# Nanobody variants against a bacterial helix-turn-helix transcriptional regulator

Target sequence: MLFCVAMKPYSHPEPQDVTLPTVMQALSDPCRIEILRALMEEGELACGDIPLDISKATRSHHFAVLREAGLVLTRTEGTRCMTSVRTEEMEKRFPGLLDLVMREKAKKTGKKPAAKSL

Starting nanobody, numbered sequentially along the chain: EVQLVESGGGVVQPGRSLRLSCAASGFTFRLYPMHWVRQAPGKGLEWIGNINGASITKYNPSLKSLVTISRDDSTNTLYLQMNSLRAEDTAIYYCARKEISSPGGSGYYWGKGTLVTVSS

Predicted complex (target, then binder):
């Protein structure tokens, strides 16, 4: 058995295998909605370039949830992880879903996020 | 397949305005950011600006006062309005959409371009 890096570190579900409850759970978090909006606006971003004030562990968790829900694709470019929305596949599987994500504006609360210890 | 077809180029006199169009097909146009890029003779590509699916625009700062990008998602059409044209605006104008699946990084889908010649 080879323990080589030839195996891809990221696995992505087939859109037909993703259920609506899984997608709705992935969208039940404001950070994940903002991640999707940033990706839709830019087309593709390095995972670290999305402007979120959260820990690396929390960031990694959010991307994993989005990936397992079939919403994003992560690929390696050199030493960087690049992420994009699976736009056509998700539009085919769930028509109008991404429109809803883009139409709901993030509300500004006027409050600073609470600082969290790591 | 993704197709982008630019139109509306031609010969115009300095100081005039021109509107270019880009007809898009083969993808869900409303969900993608779209770009305008130009290439003057003997020069490299110059980014003009983009517009996202919410119609929010970003522009090359050197061109911001001269151009306006818009889109009509009901007709899958991207527009570039250019005003107060100058001889240095002579170029081939392209619309573009990012291609995610390119090996080694992002590429773009391009149209064939439309030539704009600003000449007295």
């Amino acid at each position: 058995m080879l323990f080589c890096v030839a195996m891809k570190p990221y696995s992505h579900p087939e859109p037909q295998d993703v259920t609506l409850p899984t997608v709705m759970q992935a969208l039940s978090d404001p950070c994940r909605i903002e991640i999707l909006r940033a990706l839709m606006e830019e087309g593709e971003l390095a995972c670290g370039d999305i402007p979120l004030d959260i820990s690396k562990a929390t960031r990694s968790h959010h991307f994993a949830v989005l990936r397992e829900a079939g919403l994003v694709l992560t690929r390696t470019e050199g030493t960087r992880c690049m992420t994009s929305v699976r736009t056509e596949e998700m539009e085919k599987r769930f028509p109008g879903l991404l429109d809803l994500v883009m139409r709901e504006k993030a509300k500004k609360t006027g409050k600073k996020p609470a600082a969290k210890s790591l | 397949e993704v197709q982008l077809v630019e139109s509306g180029g031609g010969v115009v006199q300095p100081g005039r305005s021109l509107r270019l169009s880009c007809a898009a097909s083969g993808f869900t146009f409303r969900l993608y950011p779209m770009h305008w890029v130009r290439q003057a003779p003997g020069k490299g590509l110059e980014w003009i600006g983009n517009i996202n699916g919410a119609s929010i625009t970003k522009y090359n700062p050197s061109l911001k006062s001269l151009v306006t990008i818009s889109r009509d998602d009901s007709t899958n059409t991207l527009y570039l309005q250019m005003n107060s044209l100058r001889a240095e605006d002579t170029a081939i104008y392209y619309c573009a959409r990012k291609e995610i699946s390119s090996p080694g990084g992002s590429g773009y889908y391009w149209g064939k371009g439309t030539l704009v010649t600003v000449s007295s």

All structures and effects on binding described here were computed, so they are plausible estimates and not measurements.

## S101G

The S101G swap in CDR3 raised computed binding. Ser101 had held no steady contact, whereas Gly101 made a backbone hydrogen bond to the target's Ser84, perhaps because glycine let the loop bend more freely. This candidate became the parent sequence.

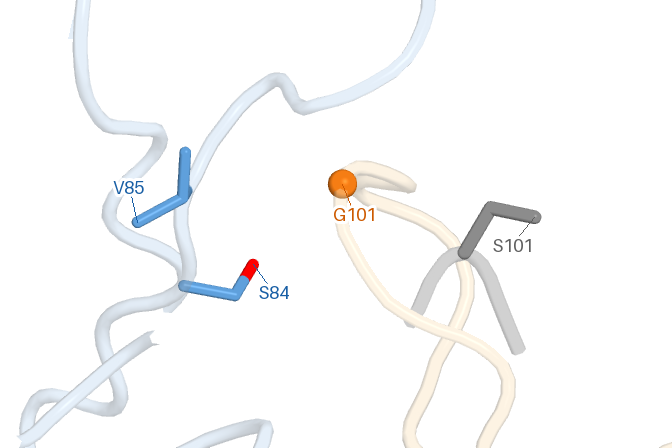
S101G near target Ser84 and Val85, with the old binder laid onto the new pose (old side chain gray, new one orange, target residues blue). Only one of the repeated predictions is pictured each time, with dashes for its possible hydrogen bonds; some don't hold up in repeat predictions, and the text doesn't count them.

## F27R/S106W

Together, F27R/S106W brought a large predicted loss. In CDR1, Phe27 had grazed target Glu88, and Arg27 found no steady partner. In CDR3, Trp106 lay against target Arg75 and Glu77, giving up serine's hydrogen bond to Arg75. The binder's Thr28 also lost its backbone hydrogen bond to target Glu88. Neither swap could be blamed alone, and both were dropped.

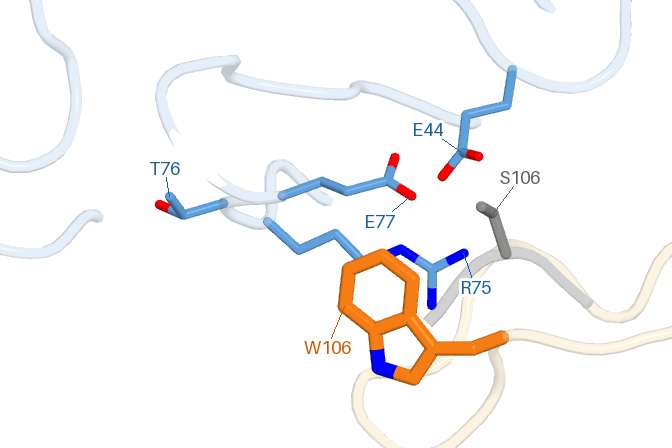
S106W with target Glu44, Arg75, Thr76 and Glu77.

## P33V/K98E

Predicted binding was far weaker with P33V/K98E. Val33 lost proline's light contact with the target's Met40 to Gly43 stretch, Glu98 lost lysine's salt bridge to target Glu44, and the binder shifted. Repulsion from this acidic patch was a plausible cause, though the pairing left it unproven. The parent sequence stood.

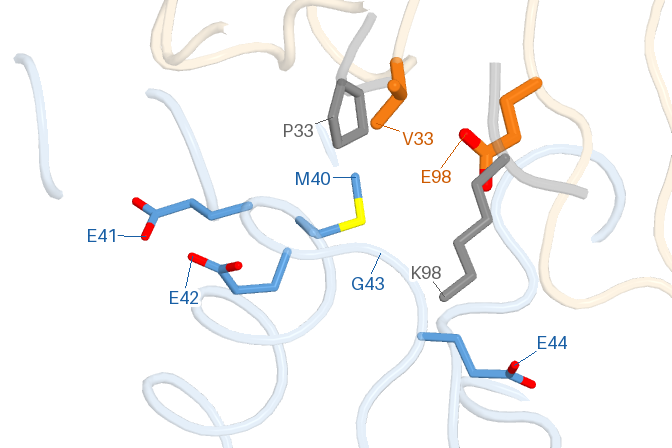
P33V/K98E beside target residues Met40 to Glu44.

## L31Q

With L31Q, computed binding fell sharply. Leu31 in CDR1 had nestled among the target's Met40, Thr87, Glu91 and Leu98, a partly hydrophobic surface that probably suited a polar amide poorly. The candidate could not be placed reliably on the target and was set aside.

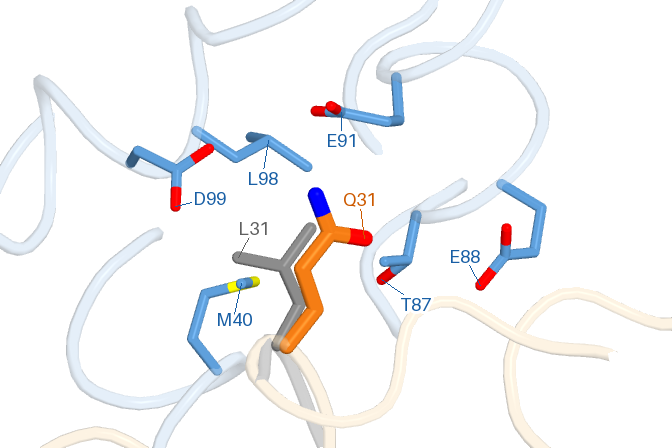
L31Q laid onto the earlier design's pose, near target Met40, Thr87, Glu91 and Leu98.

## N52K

N52K in CDR2 gave a predicted gain. Lys52 kept asparagine's contact with target Glu41 and added a salt bridge to Glu42. The binder repositioned, so that its Gly101 and Ser102 made backbone hydrogen bonds to target Glu44 and Arg75, while its Lys58 and Lys98 lost their salt bridges. The gain may have reflected this rearrangement as much as the new charge. The swap joined the parent sequence.

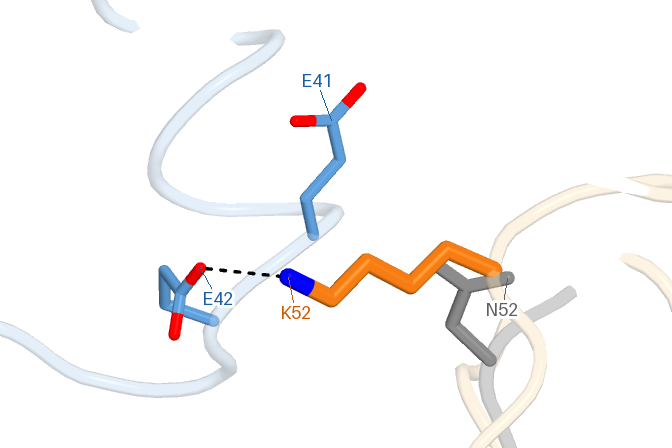
N52K with target Glu41 and Glu42.

## P33K/G101Q

Computed binding went down with P33K/G101Q. Pro33 had rested against target Met40 and Glu41, whereas Lys33 hydrogen-bonded to the Glu41 backbone. Gln101 leaned on target Arg75 but lacked glycine's backbone bond to Glu44, and the binder's Ile100 left target Ser84. The new contacts apparently did not repay those lost, and neither swap was kept.

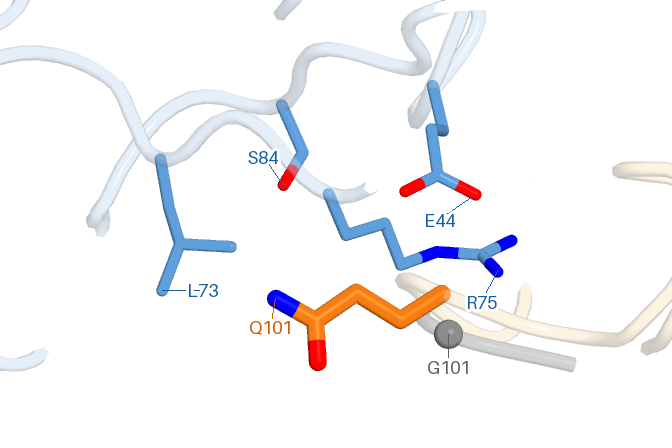
G101Q with target Glu44, Leu73, Arg75 and Ser84.

## G53L

G53L left predicted binding about the same. Where Gly53 in CDR2 had no steady contact, leucine reached the target's Met40 and Met102. Such hydrophobic contact often helps, so the contacts did not explain the flat result. Glycine stayed.

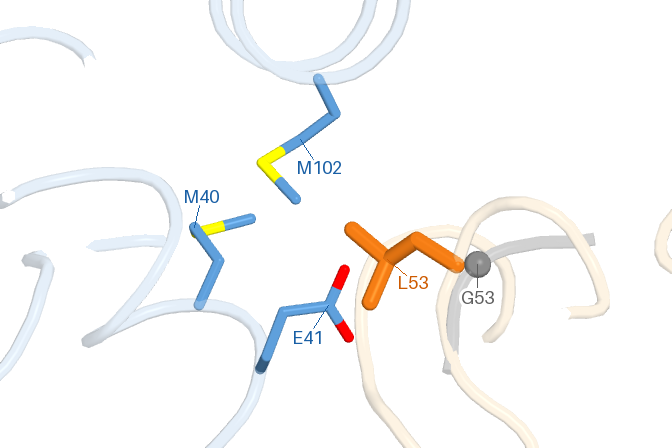
G53L with target Met40, Glu41 and Met102.

## R30Y

A large predicted loss followed R30Y. Arg30 in CDR1 had formed salt bridges with the target's Glu91 and Asp99. Tyrosine still hydrogen-bonded to Glu91 and lay against Asp99, which suggested that reaching these acids was not enough without a positive charge. Arginine was retained.

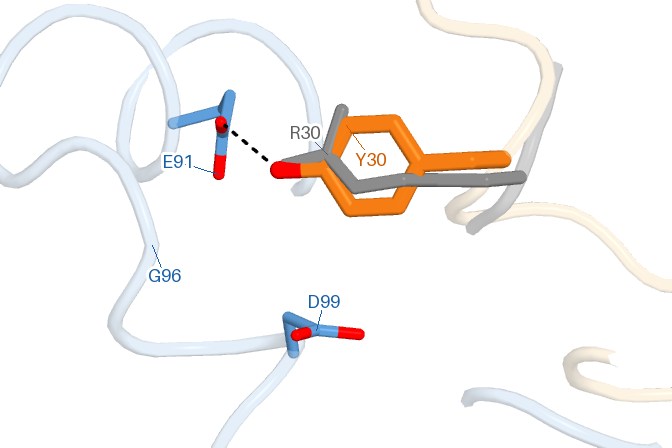
R30Y with target Glu91, Gly96 and Asp99.

## F27H/L31H

The F27H/L31H candidate had much weaker predicted binding and was discarded. Its position on the target was too uncertain to assign contacts. The binder's Phe27 had only brushed target Glu88, while its Leu31 had sat against the hydrophobic Met40 and Leu98 of the target. Given L31Q, the polar ring at position 31 was the likelier cause, although it was not tested alone.

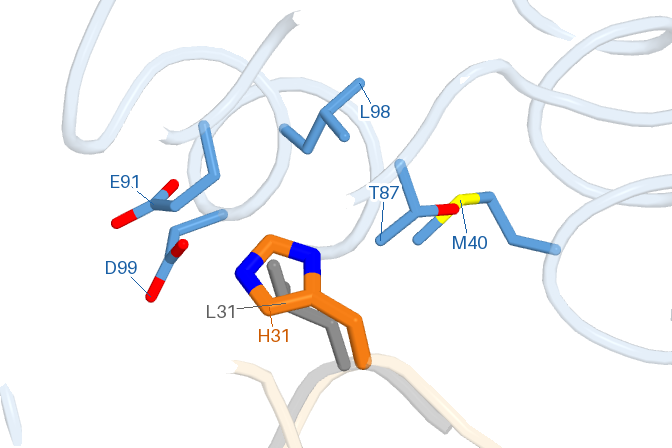
L31H laid onto the earlier design's pose, near target Met40, Thr87, Glu91 and Leu98.

## S102E

S102E sent computed binding far down. Ser102 in CDR3 had made a backbone hydrogen bond to target Arg75. Glutamate formed no salt bridge with that arginine and merely skimmed target Leu73. As the binder moved, its Gly101 switched from target Glu44 to Ser84, and its Gly104 lost a backbone bond to target Glu77. The swap was rejected.

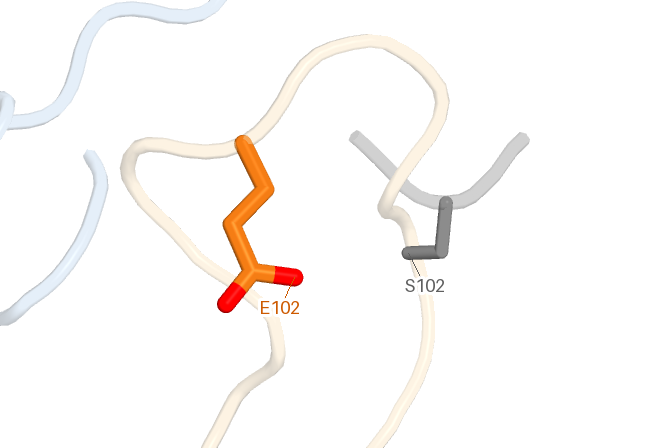
S102E with the old binder laid onto the new pose and no target residue close enough to draw.

## M34I

Computed binding was essentially unchanged by M34I. Neither side chain at this CDR1 position made steady contact with the target. A salt bridge appeared between binder Lys58 and target Glu41 without evident benefit, and the parent sequence kept methionine.

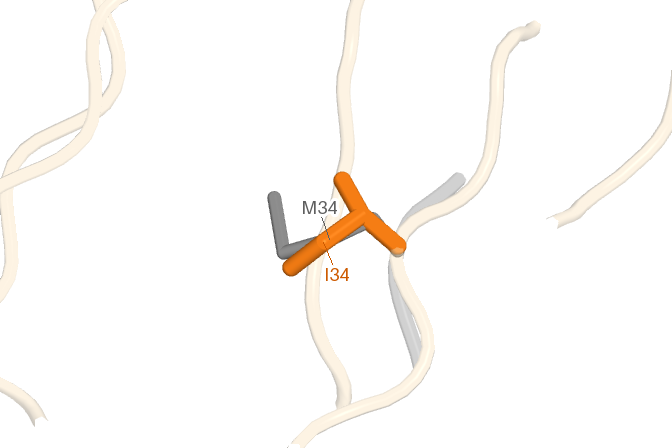
M34I, with no target residue close enough to draw.

## S102H

Predicted binding was weaker with S102H. His102 only brushed target Glu44 and Arg75, the backbone bond to Arg75 disappeared, and the binder shifted. Since histidine and glutamate both lost that bond, the loop probably needed a small residue here. Serine remained.

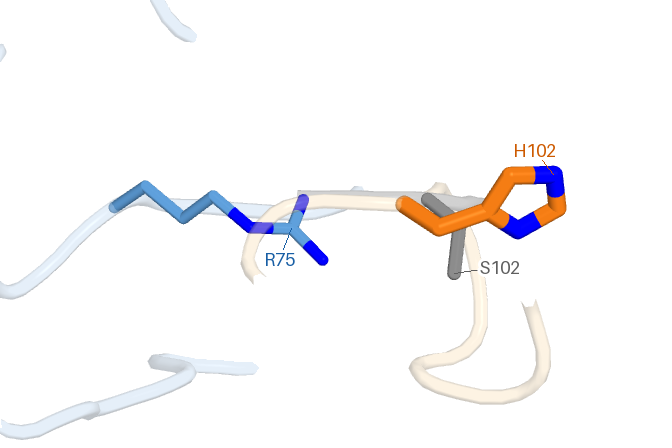
S102H with target Arg75.

## K98Q

K98Q produced a large predicted loss and was not kept. Lys98 had only lightly touched target Glu42 and Gly43, and Gln98 gained a hydrogen bond to the target's Glu44 backbone. However, the binder moved, and its Gly101, Ser102 and Gly104 lost their backbone bonds to target Glu44, Arg75 and Glu77. Lysine's charge may have helped hold CDR3 beside the acidic loop, a reading consistent with P33V/K98E.

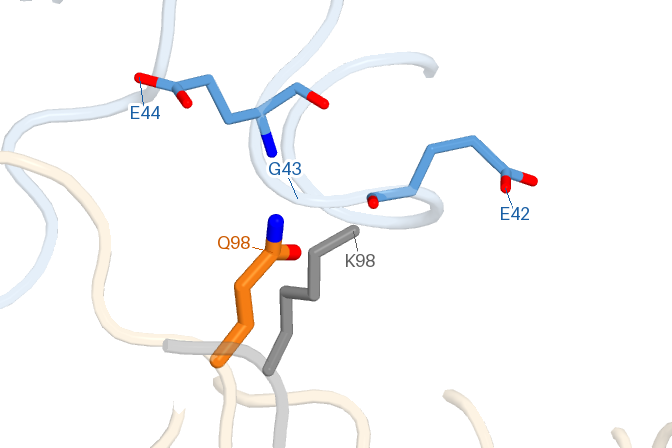
K98Q with target Glu42, Gly43 and Glu44.

## K52N/S55E

Computed binding went up with K52N/S55E in CDR2. The restored Asn52 hydrogen-bonded to target Glu41, giving up lysine's salt bridge to Glu42. The binder's Gly53 gained a backbone bond to target Arg103 and its Lys58 a salt bridge to target Glu41, while its Leu31 left target Met40. Neither Ser55 nor Glu55 had a steady partner, so any effect there was presumably indirect. This candidate became the parent sequence.

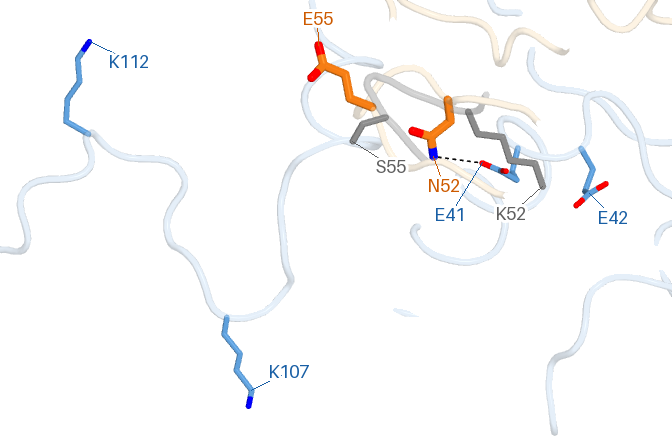
K52N/S55E with target Glu41, Glu42, Lys107 and Lys112.

## P33Y

P33Y made no appreciable difference to predicted binding. Tyrosine rested against target Met40 and Glu41, as proline had. The binder's hydrogen bond to Glu41 passed from its Asn52 to its Asn50, perhaps an even trade, and its Ala54 and Lys98 gained contact with target Arg103 and Glu42, respectively. Proline was kept.

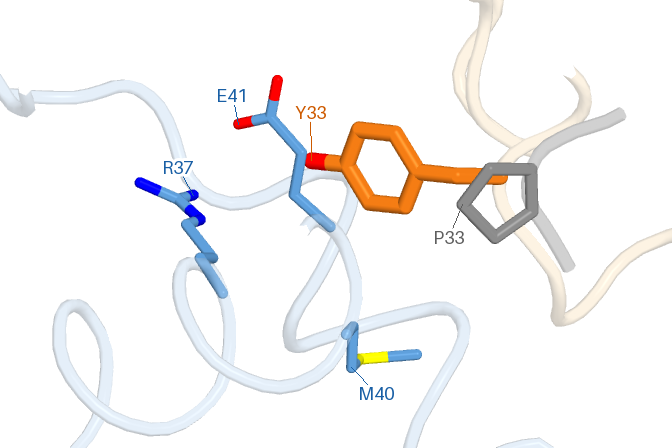
P33Y with target Arg37, Met40 and Glu41.

## R30D

With R30D, predicted binding was far weaker. No dependable arrangement of the complex emerged, and the swap was dropped. Aspartate put a negative charge where Arg30 had paired with target Glu91 and Asp99, so attraction had probably turned to repulsion.

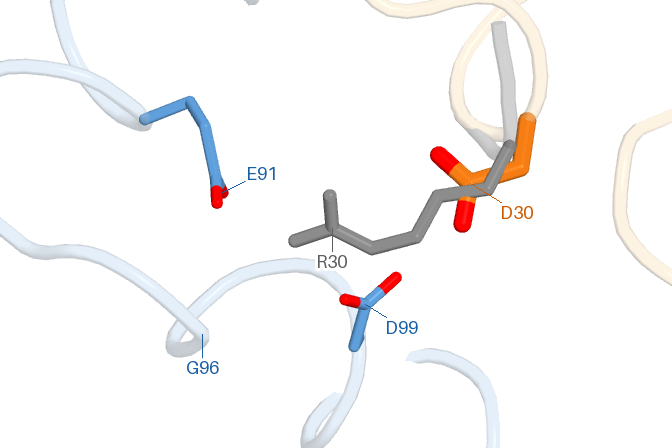
R30D with target Glu91, Gly96 and Asp99.

## R30T

R30T caused a steep drop in computed binding. Thr30 hydrogen-bonded to target Asp99 and touched Arg103, but this short, neutral residue could not replace the salt bridges. The binder slid, breaking the hydrogen bonds from its Thr28 to target Glu88 and the contact of its Tyr32 with target Thr87. The parent sequence was unchanged.

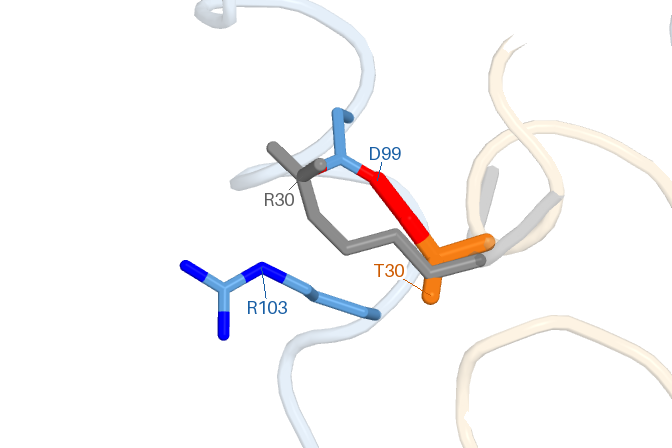
R30T near target Asp99 and Arg103, with the old binder laid onto the new pose.

## S101G/S55E

The best candidate overall carried S101G/S55E, position 52 having returned to asparagine. Its predicted binding was far stronger than that of the start, and its interface was modelled with confidence. It outranked the Lys52 candidate, which had outranked S101G alone, so Glu55 appeared to contribute despite having no steady contact.

Best sequence: EVQLVESGGGVVQPGRSLRLSCAASGFTFRLYPMHWVRQAPGKGLEWIGNINGAEITKYNPSLKSLVTISRDDSTNTLYLQMNSLRAEDTAIYYCARKEIGSPGGSGYYWGKGTLVTVSS

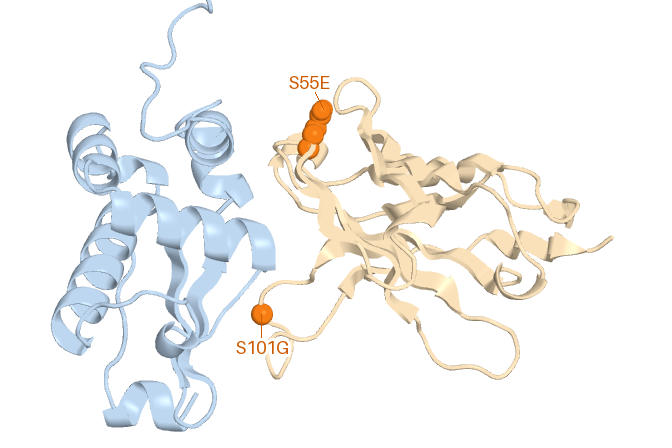
The whole final complex, with the target pale blue, the binder pale orange and the side chains that differ from the start (S101G/S55E) as orange spheres.

## What the predictions favored

In CDR1, the predictions favored a positively charged Arg30 against target Glu91 and Asp99, and a hydrophobic Leu31 against target Thr87, Glu91 and Leu98. Flanking them, the binder's Thr28 and Tyr32 hydrogen-bonded to target Glu88, though neither was varied.

In CDR3, they favored small residues, Gly101 and Ser102, which together with Gly104 made backbone hydrogen bonds to target Glu44, Arg75 and Glu77. The binder's Ile100 lay against target Gly43, Glu44 and Ser84, and its Lys98 mattered more than its light contacts suggested.

Around target Met40 and Glu41 there was more latitude. The binder's Asn52 and Lys58 supplied polar partners for Glu41, and extra bulk from Tyr33 or Leu53 was tolerated without predicted gain. The swaps to avoid, by these predictions, were neutral or acidic residues at binder positions 30 and 98, polar residues at 31, and larger side chains at 102.